# Tuning a helical minibinder against the acetyltransferase WcaF

The starting design is a 70-residue minibinder whose three helices lie against a largely hydrophobic, helical patch of WcaF, the bacterial colanic acid biosynthesis acetyltransferase. All structures and outcomes here come from computation, and none has been measured experimentally.

Target sequence: MIETQQTTSWVDLRQYDQSNFDRGKPGWFILLWWFVQAVTFPLTLHSLSGIRCWILRRFGAKIGQGVLIRPTARITYPWKVTIGNYSWIGDDVVLYSLDQINIGQHCVISQKSYLCTGSHEITDPAFGLKTASISLEDGAWVAADCFVAPGVVIGSNAVIAARSSVFSDMPPGQVCIGTPCRPRYARLMEVKSSVEKSEKSPS

Starting binder: MSVLELILKYIDLMIEAAEAGDEEKLDKLLDQLEKELEESADPDDPFDRAFIERFKAPLAEMRAAARASR

Here is the predicted structure of the unmutated complex.
Amino acid sequence: MIETQQTTSWVDLRQYDQSNFDRGKPGWFILLWWFVQAVTFPLTLHSLSGIRCWILRRFGAKIGQGVLIRPTARITYPWKVTIGNYSWIGDDVVLYSLDQINIGQHCVISQKSYLCTGSHEITDPAFGLKTASISLEDGAWVAADCFVAPGVVIGSNAVIAARSSVFSDMPPGQVCIGTPCRPRYARLMEVKSSVEKSEKSPS
Amino acid sequence: MSVLELILKYIDLMIEAAEAGDEEKLDKLLDQLEKELEESADPDDPFDRAFIERFKAPLAEMRAAARASR
Repeated sequence: MIETQQTTSWVDLRQYDQSNFDRGKPGWFILLWWFVQAVTFPLTLHSLSGIRCWILRRFGAKIGQGVLIRPTARITYPWKVTIGNYSWIGDDVVLYSLDQINIGQHCVISQKSYLCTGSHEITDPAFGLKTASISLEDGAWVAADCFVAPGVVIGSNAVIAARSSVFSDMPPGQVCIGTPCRPRYARLMEVKSSVEKSEKSPS
Repeated sequence: MSVLELILKYIDLMIEAAEAGDEEKLDKLLDQLEKELEESADPDDPFDRAFIERFKAPLAEMRAAARASR
């Protein structure tokens, strides 16, 4: 017989449901990762990004060549992270990888941005955990202090302007701005050089 | 051997023990690492001091969390 009490709360956190959530590694492995990140990342200089990448690879991350990861970046579960060649992970970036985070080549994630693969159902009285992957296609740039929600795909060469909140997929090649983030205009790249030619009409 | 190099020396061994769920071996490796860090650290080197201070608190928290999860 369950003892009942009247409450005004619509959620009962004693019933928290994470039954569909797979962390992907044993508890001691997760604790070891937390420990290693805590003692190695903040004290390694920015020039030691190669060591941070090596450590992440040992813990299961797929990290390409030439990847730069700042010392204050935080990665929740490295075994759920893929970062393509030449991509940059800025200061205080959080890769909240309860689910897969796939970052392509030549991507930039600027300081303080939070890629959030986990949330809860609004209507669930057990506050159940829901996760969905995040993908950045090649050349995407998430500028400073952005939030990226579970399940979002940011298209190739898209720019997410600083302080944006991204709740839906963003098309390739667009500068996207706002809270909620929306595509606004095409990303235009500066040409290398132009040559002017003098022409005389013989007409 | 630098403090960072000592940690890196133990990483693969600690990962192997953690993946196997071998808590006793992992505890022994962490004890060995802590002992070597304390023995090889130069108390006059600011880098060594910073690493030692940062090492102890997270290690204690990790072991406390592991005991609570049993």

The binder's first helix sets Leu8, Ile11 and Ile15 against a target surface that includes Phe29, Trp54, Ile55 and Phe59. Its Asp12 and Glu19 form salt bridges with target Arg58 and Lys25, respectively. The second helix reaches target Trp28 and Phe35, while the third runs along the target from Leu43 back to Trp28. Each candidate is made from the current lead and compared with it.

## F51V

Binder Phe51, in the third helix, rests against target Leu43. With F51V in place, the binder plausibly binds better in the model, and this candidate becomes the current lead.

The valine has no consistent target contact, but the first helix settles differently: binder Val3, Leu4 and Ile7 pick up target Val39, Thr40 and Val36, while Leu8 leaves target Ile51. Removing the bulky ring may let the helices seat more comfortably.

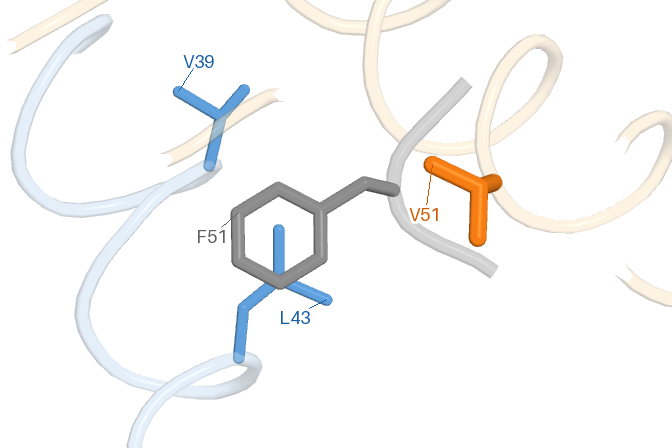
F51V near target Val39 and Leu43, with the old side chain in gray, the new one in orange and target residues in blue. Each close-up shows one of several predicted models, with close polar atoms joined by dashes; some don't hold up in repeat predictions, and the text doesn't count them.

## A65E

Binder Ala65, late in the third helix, touches target Leu31. Once A65E is made, the predicted interaction is essentially preserved, and the lead stays as it is.

Glutamate touches the same leucine. The position probably lies at the rim, where a carboxylate can remain in water.

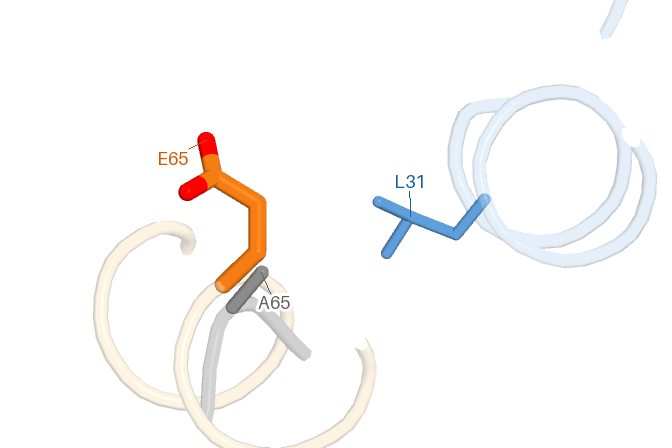
A65E beside target Leu31.

## F55M

Binder Phe55, in the third helix, lies against target Phe35. With F55M, predicted binding weakens sharply, and the mutation is dropped.

Methionine only grazes target Phe35 and Val39. Elsewhere the contacts reshuffle, with binder Val3 and Ile7 losing those they gained with F51V. A flexible chain is apparently a poor substitute for a broad, rigid ring against this aromatic surface.

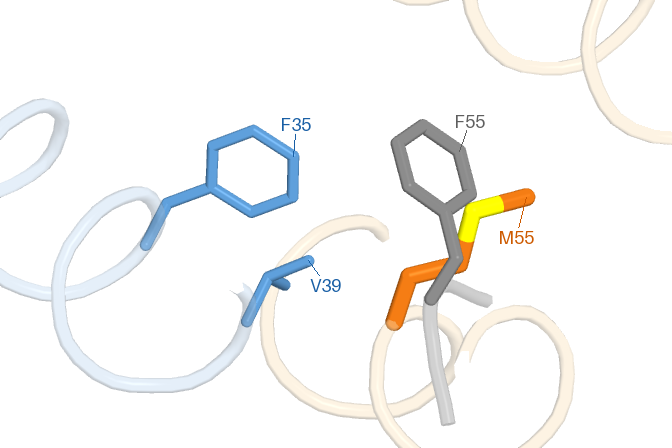
F55M with target Phe35 and Val39.

## F47Y

Binder Phe47, near the start of the third helix, makes no lasting contact with the target. The model suggests that F47Y leaves affinity higher than before, so it joins F51V in the current lead.

Tyr47 lies against target Leu43 and hydrogen-bonds to its backbone. Binder Val51 and Arg54 also meet Leu43, and Leu8 regains target Ile51, although Val3 and Leu4 give up some contacts. The added hydroxyl likely anchors this end of the helix, since it offers a hydrogen bond that phenylalanine's ring cannot.

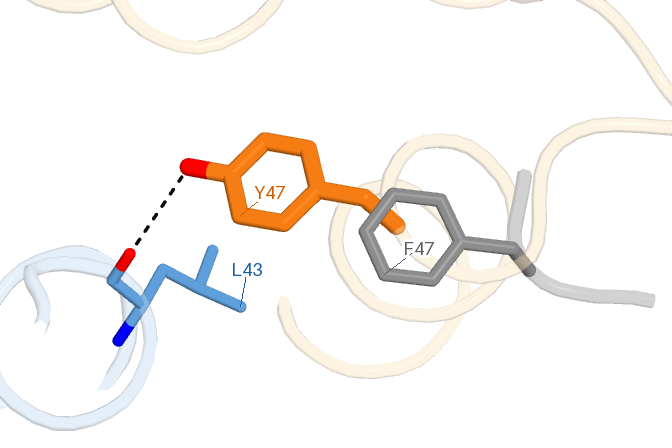
F47Y at target Leu43, with the old binder laid onto the new pose.

## K25R

Binder Lys25, in the second helix, does not engage the target. In the K25R variant, the computed hold on the target is about the same, and the lysine stays.

Arginine finds no partner either, though binder Ile11 picks up target Arg58. Exchanging positive side chains away from the interface would be expected to matter little.

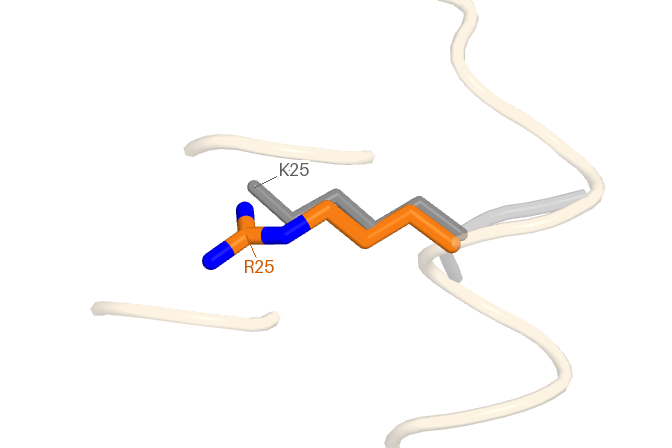
K25R, with no target residue close enough to be drawn.

## E34L and P58K

Binder Glu34, in the second helix, has no regular target partner, whereas Pro58, in the third, sits against target Trp34, Phe35, Ala38 and Val39. With E34L and P58K in place, the binder is predicted to bind better, and both enter the current lead.

Leu34 stays off the target and Lys58 keeps the proline's partners, while binder Ile11 trades target Ile55 for Arg58. Replacing a mid-helix proline may regularize the backbone, with lysine's methylenes preserving the packing. Leucine might instead help the binder's own fold. The contacts do not settle which mutation matters.

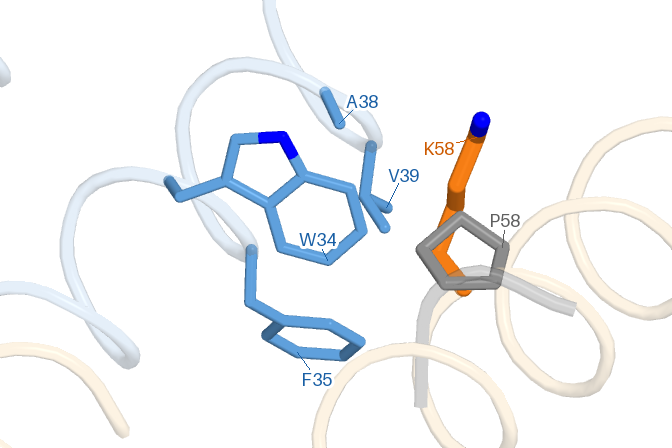
P58K among target Trp34, Phe35, Ala38 and Val39.

## M14R and M62G

Binder Met14, in the first helix, touches target Leu32, and Met62, in the third, spans target Trp28, Leu31, Leu32 and Phe35. Once M14R and M62G are made, the predicted interaction is severely undermined, and the pair is discarded.

The model cannot place this binder reliably, so there are no new contacts to interpret. Adding a charge and removing a side chain beside the same hydrophobic patch could each be costly, and this candidate alone cannot separate them.

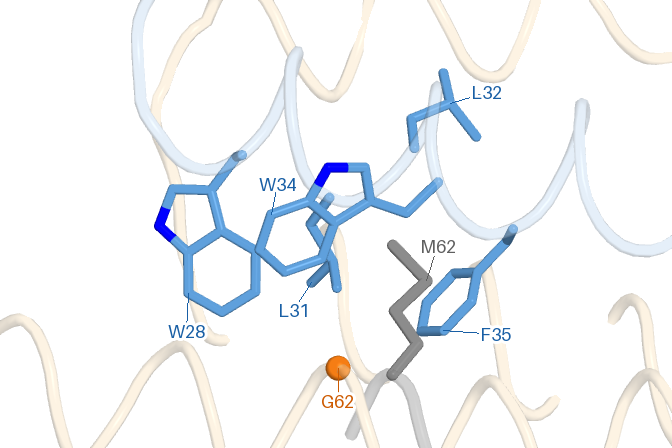
M62G with target Trp28, Leu31, Leu32, Trp34 and Phe35.

## L30D

Binder Leu30, in the second helix, leans on target Phe35. With L30D, modelled binding falls steeply, so the lead keeps its leucine.

Aspartate loses that contact, and the disturbance spreads. Binder Leu59 leaves Phe35, Ile11 leaves target Arg58, and Tyr47 loses its hydrogen bond. A short, charged side chain probably disrupts the hydrophobic cluster that the binder's helices form around Phe35.

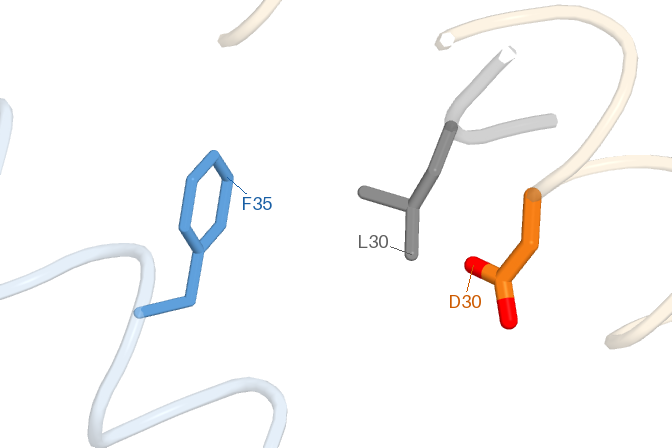
L30D near target Phe35.

## G21T and L30F

Binder Gly21 sits in a loop clear of the target, and Leu30 again starts against target Phe35. The model suggests that G21T with L30F leaves affinity about where it was, and neither is kept.

Thr21 reaches target Trp28, and Phe30 touches both Phe35 and Leu32, but binder Met62 loses Leu32. The ring may simply take over space that the methionine used. Position 30 seems able to accommodate a larger residue that remains hydrophobic.

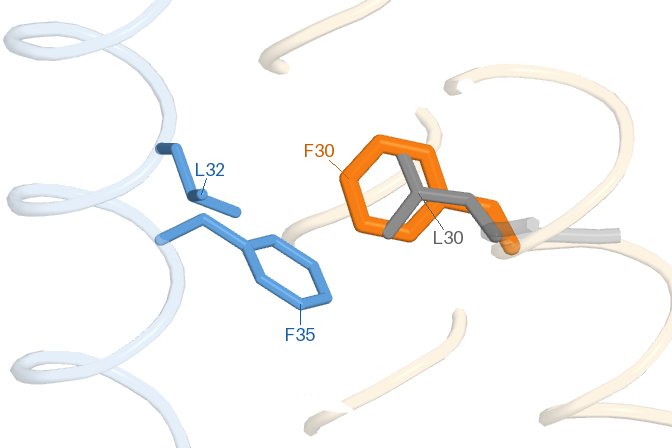
L30F with target Leu32 and Phe35.

## I15D

Binder Ile15, in the first helix, nestles among target Phe29, Arg58 and Phe59. In the I15D variant, the predicted hold is much weaker, and the lead is unchanged.

Aspartate only brushes these residues and target Leu32. The nearby arginine might seem to invite an acid, but no new salt bridge appears. The site more likely needs a nonpolar side chain that fits between the phenylalanines.

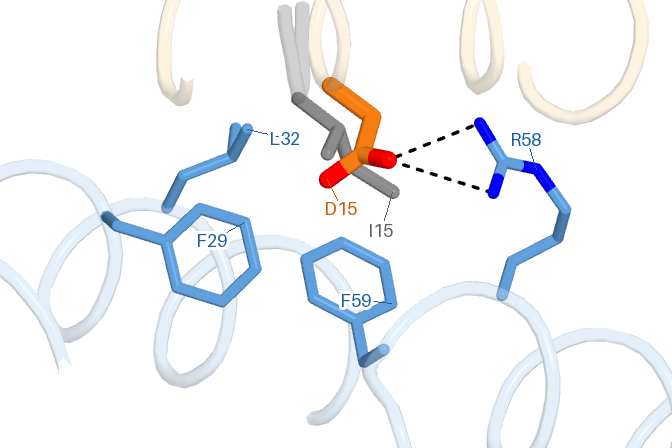
I15D among target Phe29, Leu32, Arg58 and Phe59.

## A65I

In the current lead, binder Ala65 just skims target Leu31. With A65I in place, the binder is expected to bind about as well, so the alanine remains.

Isoleucine makes fuller contact with Leu31, and binder Ile11 regains target Ile55. Since alanine, glutamate and isoleucine all fare alike, this position seems to contribute little.

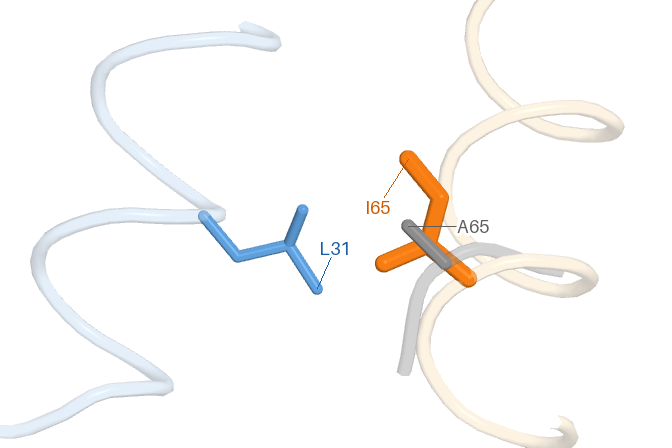
A65I beside target Leu31.

## I15Y and A18Q

Binder Ile15 contacts target Phe29, Arg58 and Phe59, while Ala18, a turn further along, fits against target Trp28, Phe29 and Leu32. Once I15Y and A18Q are made, the computed interaction is greatly weakened, and both are set aside.

Tyr15 now lies against target Trp28 and Phe29, away from Arg58 and Phe59. Gln18 touches target Pro26 and hydrogen-bonds to Trp28, but binder Glu19 loses Phe29 and its salt bridge to target Lys25, and Ile11 loses Arg58. The larger side chains probably push the helix out of position, though neither can be blamed individually.

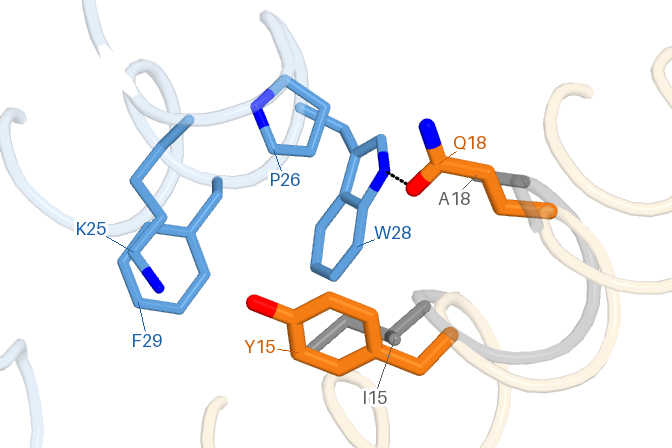
I15Y and A18Q with target Lys25, Pro26, Trp28 and Phe29, with the old binder laid onto the new pose.

## L4M and L30F

Binder Leu4, early in the first helix, touches target Thr44, and Leu30 touches target Phe35. With L4M and L30F, predicted binding holds steady, and neither is carried forward.

Met4 extends to target Thr40 and Leu43 as well, and Phe30 again adds Leu32. Meanwhile, binder Met62 loses Trp28 and Leu32. The gains and losses may roughly cancel.

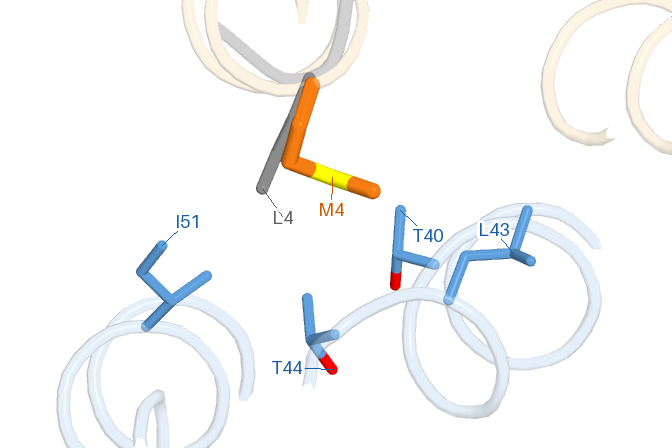
L4M with target Thr40, Leu43, Thr44 and Ile51.

## I52L

Binder Ile52, in the third helix, has no persistent contact with the target. The model suggests that I52L leaves affinity much as it was, so the lead stands.

Leucine also stays clear of the target, and this conservative swap presumably disturbs the fold very little.

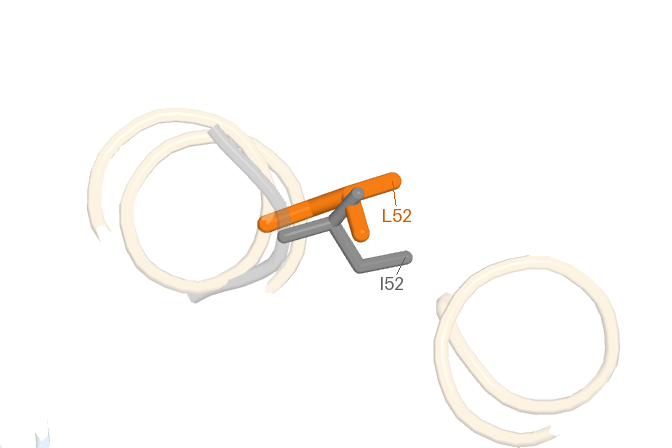
I52L, with no target residue near enough to be drawn.

## M62G

Here binder Met62, which contacts target Trp28, Leu31, Leu32 and Phe35, is mutated alone. In the M62G variant, the predicted hold is roughly unchanged, and the lead retains methionine.

Glycine comes only marginally near target Leu31 and Trp34, and binder Leu26 loses Trp28. The contacts do not explain why so much lost packing is tolerated. The result does suggest that the earlier M14R and M62G pair suffered from the arginine, alone or in combination with the glycine.

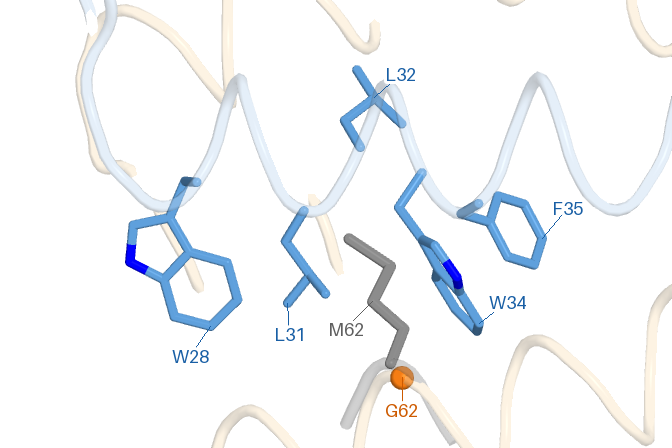
M62G alone, with target Trp28, Leu31, Leu32, Trp34 and Phe35.

## E23P and M62L

Binder Glu23, near the start of the second helix, touches target Trp28, while Met62 covers that residue along with Leu31, Leu32 and Phe35. With E23P and M62L in place, the binder plausibly binds about the same in the model, and neither is adopted.

Pro23 keeps the tryptophan contact, Leu62 retains only Leu31 and Phe35, and binder Ile11 regains target Ile55. Proline is often tolerated in a helix's first turn, and position 62 again appears forgiving.

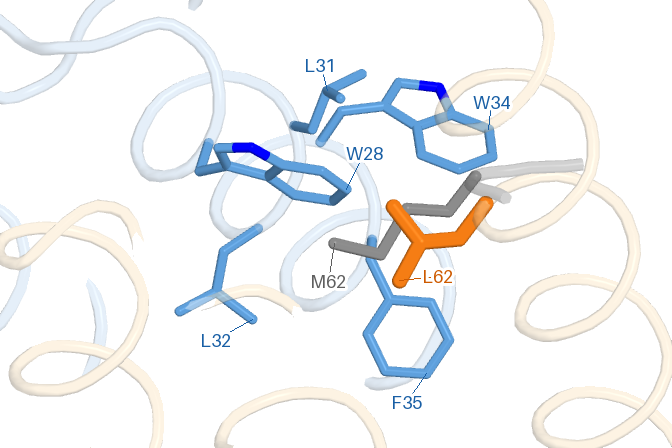
M62L with target Trp28, Leu31, Leu32, Trp34 and Phe35.

## The design with E34L, F47Y, F51V and P58K

The best design overall carries these four mutations. It is predicted to bind far better than the starting design, and its interface is modelled with confidence.

Final binder: MSVLELILKYIDLMIEAAEAGDEEKLDKLLDQLLKELEESADPDDPYDRAVIERFKAKLAEMRAAARASR

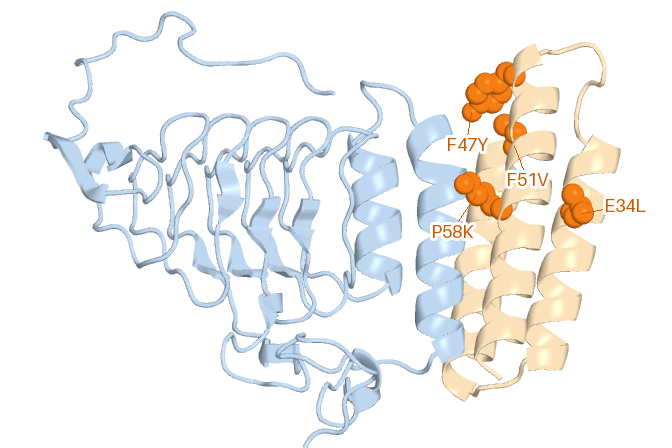
The whole final complex, with the target in pale blue, the binder in pale orange and the side chains that differ from the start as orange spheres.

## What WcaF wants from a binder

The predictions favor well-fitted hydrophobic side chains at the center of the interface. Around target Phe35, that means an aromatic ring at binder position 55 and a nonpolar residue such as leucine or phenylalanine at 30. Against target Phe29 and Phe59, they favor isoleucine at binder position 15, with a small alanine nearby at 18. Binder Met14, over target Leu32, also looks worth keeping, on less direct evidence.

Near target Leu43, the predictions favor a hydrogen-bonding tyrosine at binder position 47 and a compact valine at 51. Binder Leu34 and Lys58 are favored as a pair. The salt bridges from binder Asp12 and Glu19 to target Arg58 and Lys25 persist in the final model, though neither acid is tested by mutation.

The changes to avoid, by these predictions, are aspartate at binder position 15 or 30, methionine at 55, added bulk at 15 and 18 together, and probably arginine at 14. Binder positions 25, 52, 62 and 65 tolerate the substitutions tried without a clear gain, so even a well-connected residue such as Met62 need not be essential to predicted binding.